A tryptophan, with its broad, flat ring system, is the landmark of this binding site. It shares a helical surface with a histidine, arginines and nonpolar side chains, beside a loop containing proline and glycine. The target is a bacterial hemerythrin-like domain-containing protein, and the binder is a 73-residue minibinder. All structures and outcomes here are computed, and none is measured.

Target sequence: MPVERLLEELNRVVDISRQEPPPSSFLSLLETHEWLDEHFLLHQEALLAQDLLLALQILEKVEEGQREHIRVEEEILLPVYARAGQIPGGNPEFYINEHRKMLTILDGFKETLPRLIEKSPGERRREIIELFDQGYWFKRLLEHHDNREENILYPVLDGVTSEEEREELLEKCFPE

Starting binder: GPEERMLAILIKMILENLILQAADPDGSFTREQAVEIARLVLEADDQRKAVEIYFDNMDKGQGDKVLEDLRAQ

The binder meets the target mainly through helices 1 and 3, with helix 1 reaching that tryptophan, W137. Each design is made from and compared with the reference, meaning the best design so far.

Q: What does M13E do in binder helix 1?

A: It brings a large predicted loss. The methionine rests against target R148 and I152, whereas the glutamate design has no reliable placement. Even near an arginine, burying a charge probably costs too much.

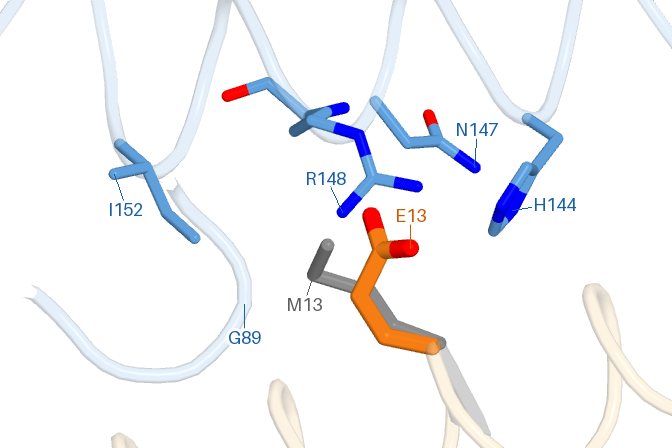
M13E is overlaid on the earlier pose near target R148 and I152, with the old side chain gray, the new one orange and target residues blue. Throughout, dashed lines are the polar contacts of just the one model drawn; the description keeps to bonds found in a majority of the models.

Q: How does L20Y/A23G fare, farther along that helix?

A: The modelled interface deteriorates sharply. Binder L20 lies against target R140, L141 and H144, and binder A23 against target W137, but after the changes no convincing complex forms. Tyrosine may crowd the site, or glycine may loosen the helix.

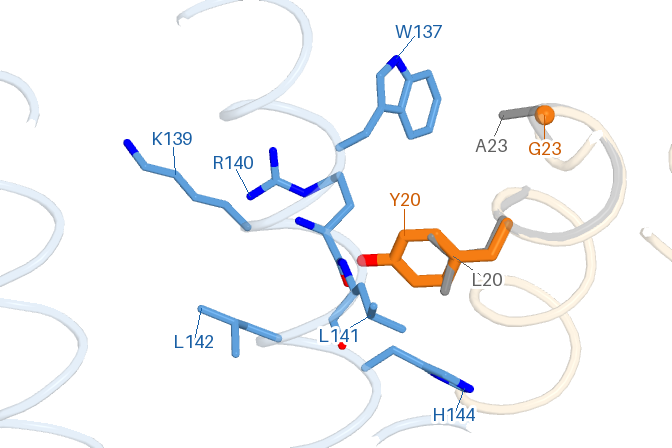
L20Y/A23G is overlaid on the earlier pose beside target W137, R140, L141 and H144.

Q: What if helix 1 becomes more nonpolar through N17L?

A: This is predicted to be very harmful. The asparagine only grazes target H144, while the leucine packs against it and the binder shifts. The closer contact may come at the expense of the overall fit.

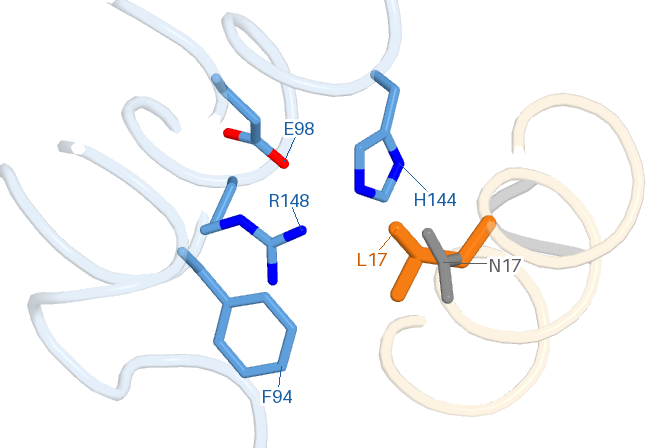
N17L is shown with target F94, H144 and R148.

Q: What follows from P2Y, at the start of helix 1?

A: A large predicted loss follows. The proline makes no lasting contact with the target, yet the tyrosine design cannot be placed with confidence. The contacts do not explain this.

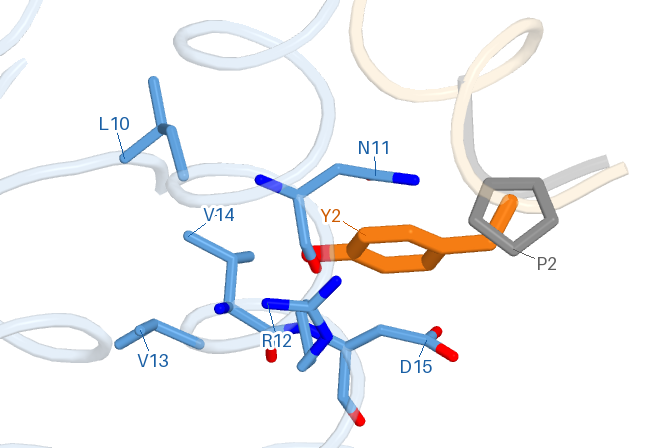
P2Y is overlaid on the earlier pose near target residues L10 through D15.

Q: How does M13L compare with the reference?

A: The modelled interface improves, and this design becomes the reference. Where methionine meets target R148 and I152, leucine meets target H144, N147 and R148. Binder R5 also gains contact with target R18. A compact, branched nonpolar side chain seems to suit this helical surface.

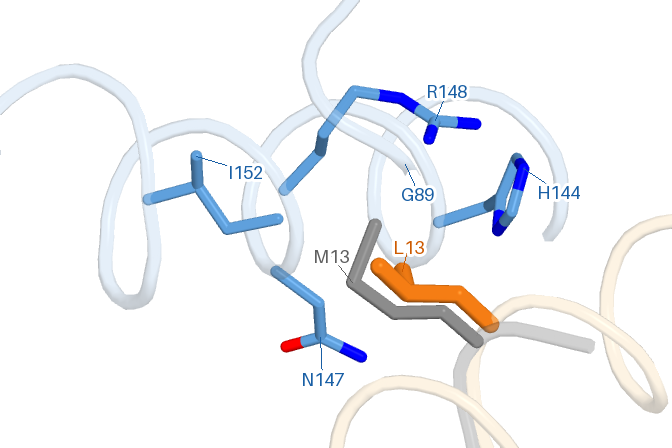
M13L is shown among target H144, N147, R148 and I152.

Q: What does D59A do in binder helix 3?

A: It gives a predicted gain and joins M13L in the reference. The aspartate packs against target N91, while alanine touches both N91 and F94. The contact between binder R5 and target R18 disappears. A methyl group is plausibly a better neighbour for the aromatic ring than a carboxylate.

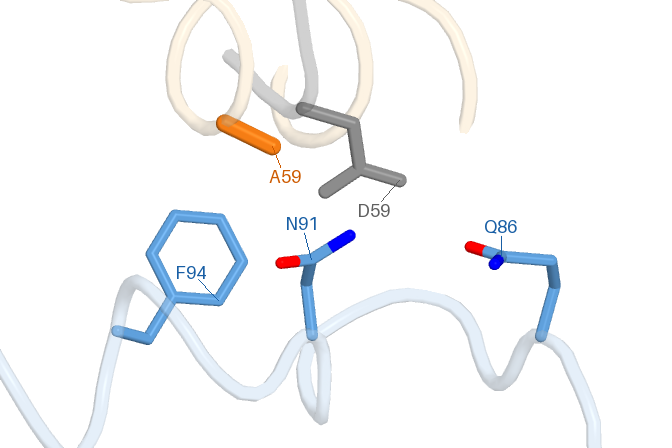
D59A is shown beside target Q86, N91 and F94.

Q: What happens when L20S/F55Y alters helices 1 and 3 together?

A: The pair is predicted to be very harmful. In the reference, binder L20 covers target R140, L141 and H144, and binder F55 meets target G89 and F94. The new design finds no dependable pose. Serine may give up needed packing, though tyrosine's added hydroxyl could also contribute.

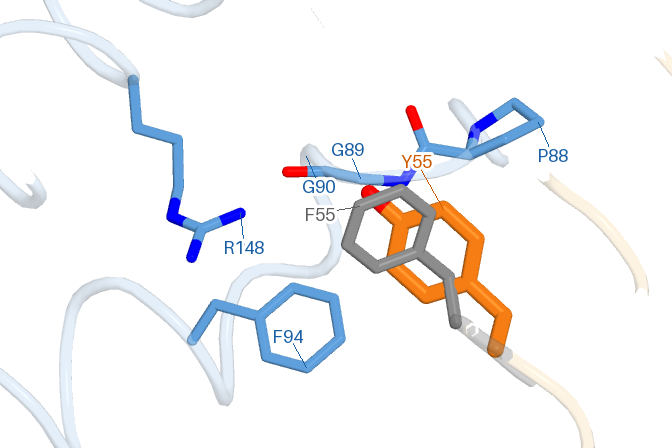
F55Y is overlaid on the earlier pose near target P88, G89 and F94.

Q: And I19E/D64P, in helices 1 and 4?

A: Together they are predicted to be harmless, with no clear gain, so the reference stays. Binder position 19 trades packing against target W137 for a salt bridge with target R140, while position 64 has no stable target contact before or after. Binder L10 also gains contact with the target's own L10. These exchanges may roughly balance.

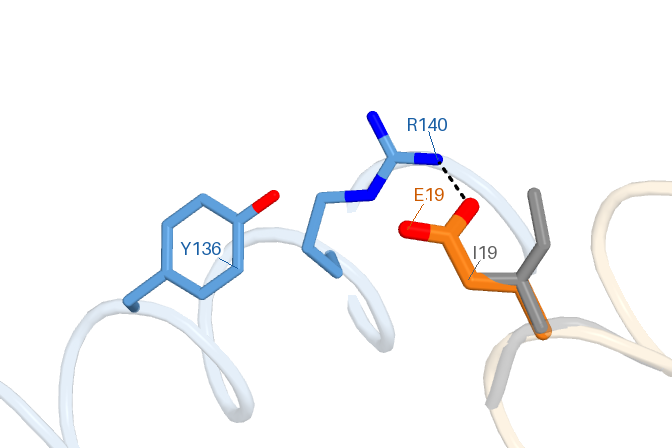
I19E is shown near target Y136 and R140, with the old binder overlaid on the new pose.

Q: What comes of I9Y/D24R, in helix 1 and the loop after it?

A: The predicted loss is large. Binder I9 touches target N151, and binder D24 forms a salt bridge with target K101, but the changed binder has no trustworthy placement. Arginine facing lysine suggests charge repulsion, although the bulky tyrosine may share the blame.

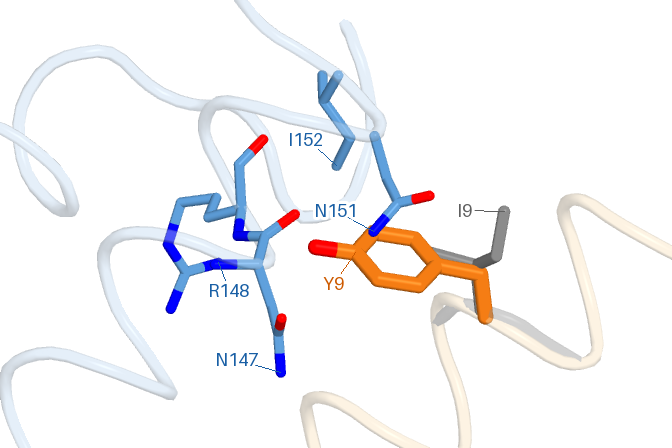
I9Y is overlaid on the earlier pose beside target N147, N151 and I152.

Q: What does I19E do by itself?

A: The modelled interface deteriorates greatly. Packing against target W137 again gives way to a salt bridge with target R140, and the binder moves. A new salt bridge is therefore no guarantee of a gain. The contacts leave it unclear why this change is tolerated alongside D64P.

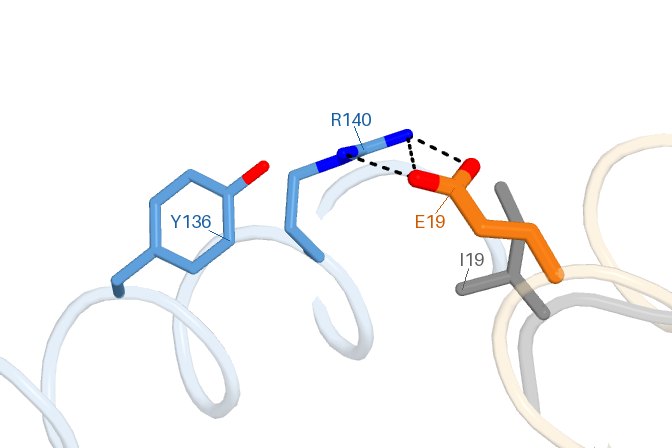
I19E appears beside target Y136 and R140, with the old binder overlaid on the new pose.

Q: How does V35Q, in binder helix 2, fare?

A: The prediction is essentially unchanged, and the reference stays. Neither valine nor glutamine holds a contact with the target, which may explain the tolerance, although the pose does shift.

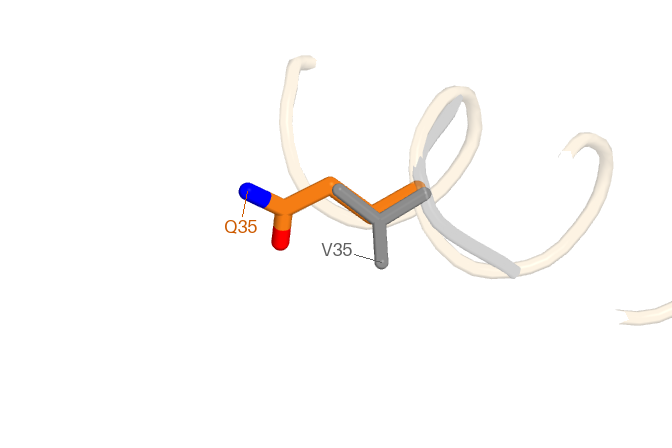
V35Q is shown with no target residue near enough to draw.

Q: What about I9Y/A59Q, in helices 1 and 3?

A: This design is a large predicted loss. Binder Y9 keeps the contact with target N151, adds target I152 and hydrogen-bonds to the backbone of target N147. Binder Q59 keeps target N91 and F94 and adds a hydrogen bond to N91. However, target N147 loses its packing with binder L13 and its hydrogen bond with binder E16. The larger side chains may displace more useful interactions than they supply.

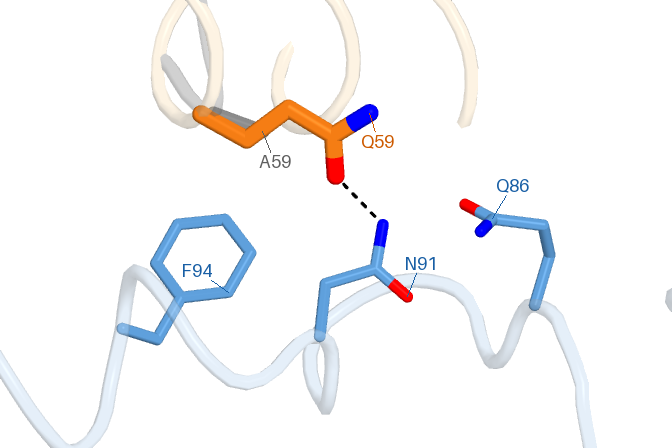
A59Q is shown near target N91 and F94, with the old binder overlaid on the new pose.

Q: What about L10Q/F55W, in the same helices?

A: The pair is predicted to be helpful, and both changes enter the reference. Binder L10 only brushes target P88, G89 and I152, whereas Q10 hydrogen-bonds to the P88 backbone. Binder W55 retains phenylalanine's contacts with target G89 and F94 and extends to P88 and R148.

The pose shifts, binder I9 and L13 gain target I152, and binder N17 hydrogen-bonds to target H144. An amide partner for the loop backbone and a broader ring both make chemical sense, but neither change can be credited alone.

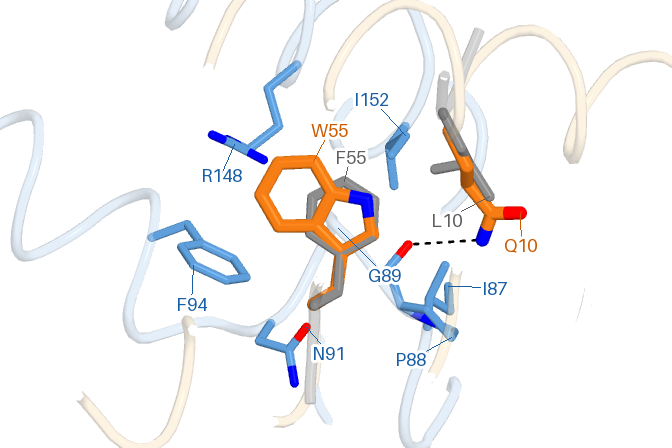
L10Q/F55W is shown with target P88, G89, F94 and R148.

Q: What is the effect of L20R in helix 1?

A: It is predicted to be harmful. Arginine keeps leucine's contacts with target L141 and H144 but loses target R140, and the hydrogen bond from binder N17 to target H144 goes too. A positive charge is probably unwelcome so near the target's arginine.

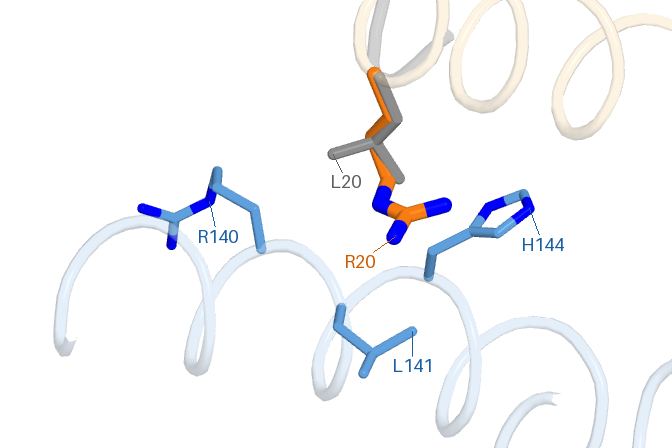
L20R is shown with target R140, L141 and H144, with the old binder overlaid on the new pose.

Q: How do the large rings of L20W/D24W fare?

A: The modelled interface deteriorates. Binder W20 keeps target L141 but leaves R140 and H144 for K101. Binder W24 packs against target K101 and W137 in place of the aspartate's salt bridge, and binder D26 now pairs with K101. The new contacts apparently do not make up for the old ones.

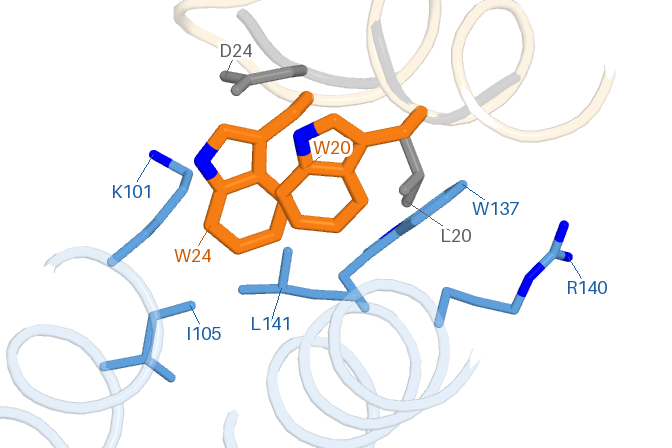
L20W/D24W is shown near target K101, W137 and L141, with the old binder overlaid on the new pose.

Q: What does I19V/D24E do in the same region?

A: There is neither a clear predicted gain nor a loss, so the reference stands. Binder I19 only skims target W137 in this reference, while valine packs against it. Binder E24 preserves the salt bridge to target K101. Keeping each side chain's chemical character seems to be enough.

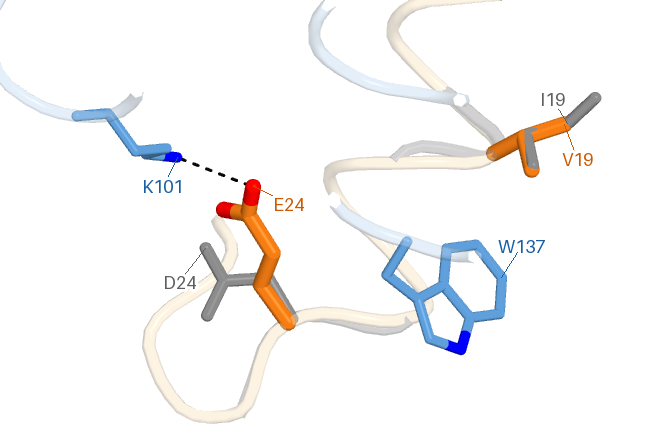
I19V/D24E is shown with target K101 and W137, with the old binder overlaid on the new pose.

Q: What happens with L13W/I19Y in helix 1?

A: The changes are predicted to be very harmful. Binder W13 keeps target N147 and I152 and adds N151, but gives up H144 and R148. Binder Y19 rests more fully against target W137 than isoleucine does. Meanwhile binder I9 loses target I152, and binder E16 loses its hydrogen bond to target N147. Excess bulk at position 13 is a plausible cause, though the pair does not isolate it.

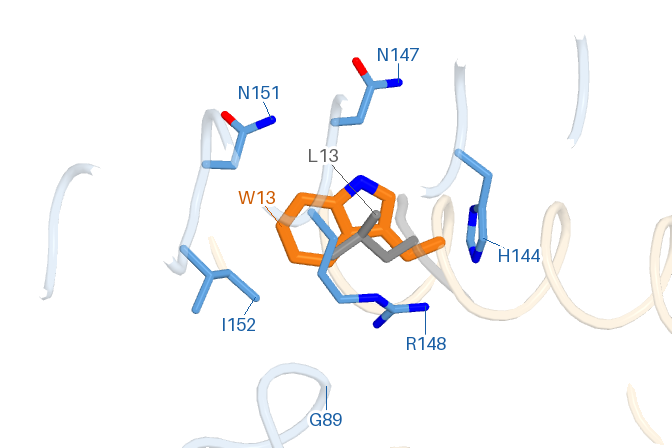
L13W is shown among target H144, N147, R148, N151 and I152.

The best design overall carries L10Q/M13L/F55W/D59A. It is a large predicted gain over the start, and its interface is modelled with confidence.

Final binder: GPEERMLAIQIKLILENLILQAADPDGSFTREQAVEIARLVLEADDQRKAVEIYWDNMAKGQGDKVLEDLRAQ

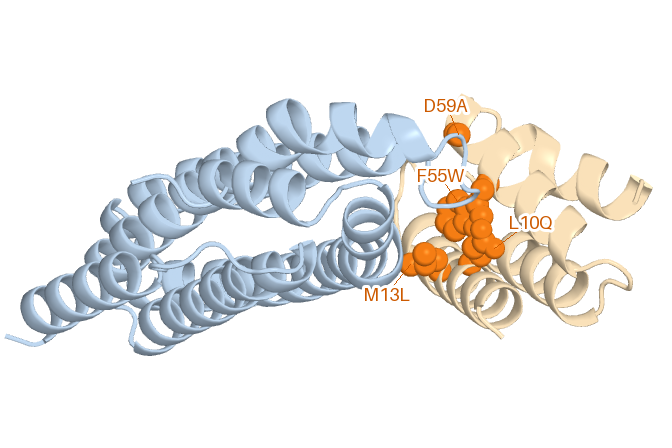
The final complex is shown with the target pale blue, the binder pale orange and the side chains that differ from the start as orange spheres.

The predictions favor a binder helix that lays medium-sized nonpolar side chains along the target surface from W137 to I152. Leucine does best among the residues tried at binder positions 13 and 20, flanked by I9 and A23. Polar groups complete the fit: binder E16 hydrogen-bonds to target H144 and N147, binder N17 to target H144, and an acidic residue at binder position 24 pairs with target K101. Around target P88 to F94, the predictions favor binder Q10 and W55 together, M58 against the phenylalanine, and a small alanine at position 59.

They disfavor glutamate at binder position 13, leucine at 17, arginine at 20, tyrosine at 2 and glutamate as a lone change at 19. Large aromatics at 9, 13 or 20 and serine at 20 also look best avoided, although that evidence comes only from paired changes.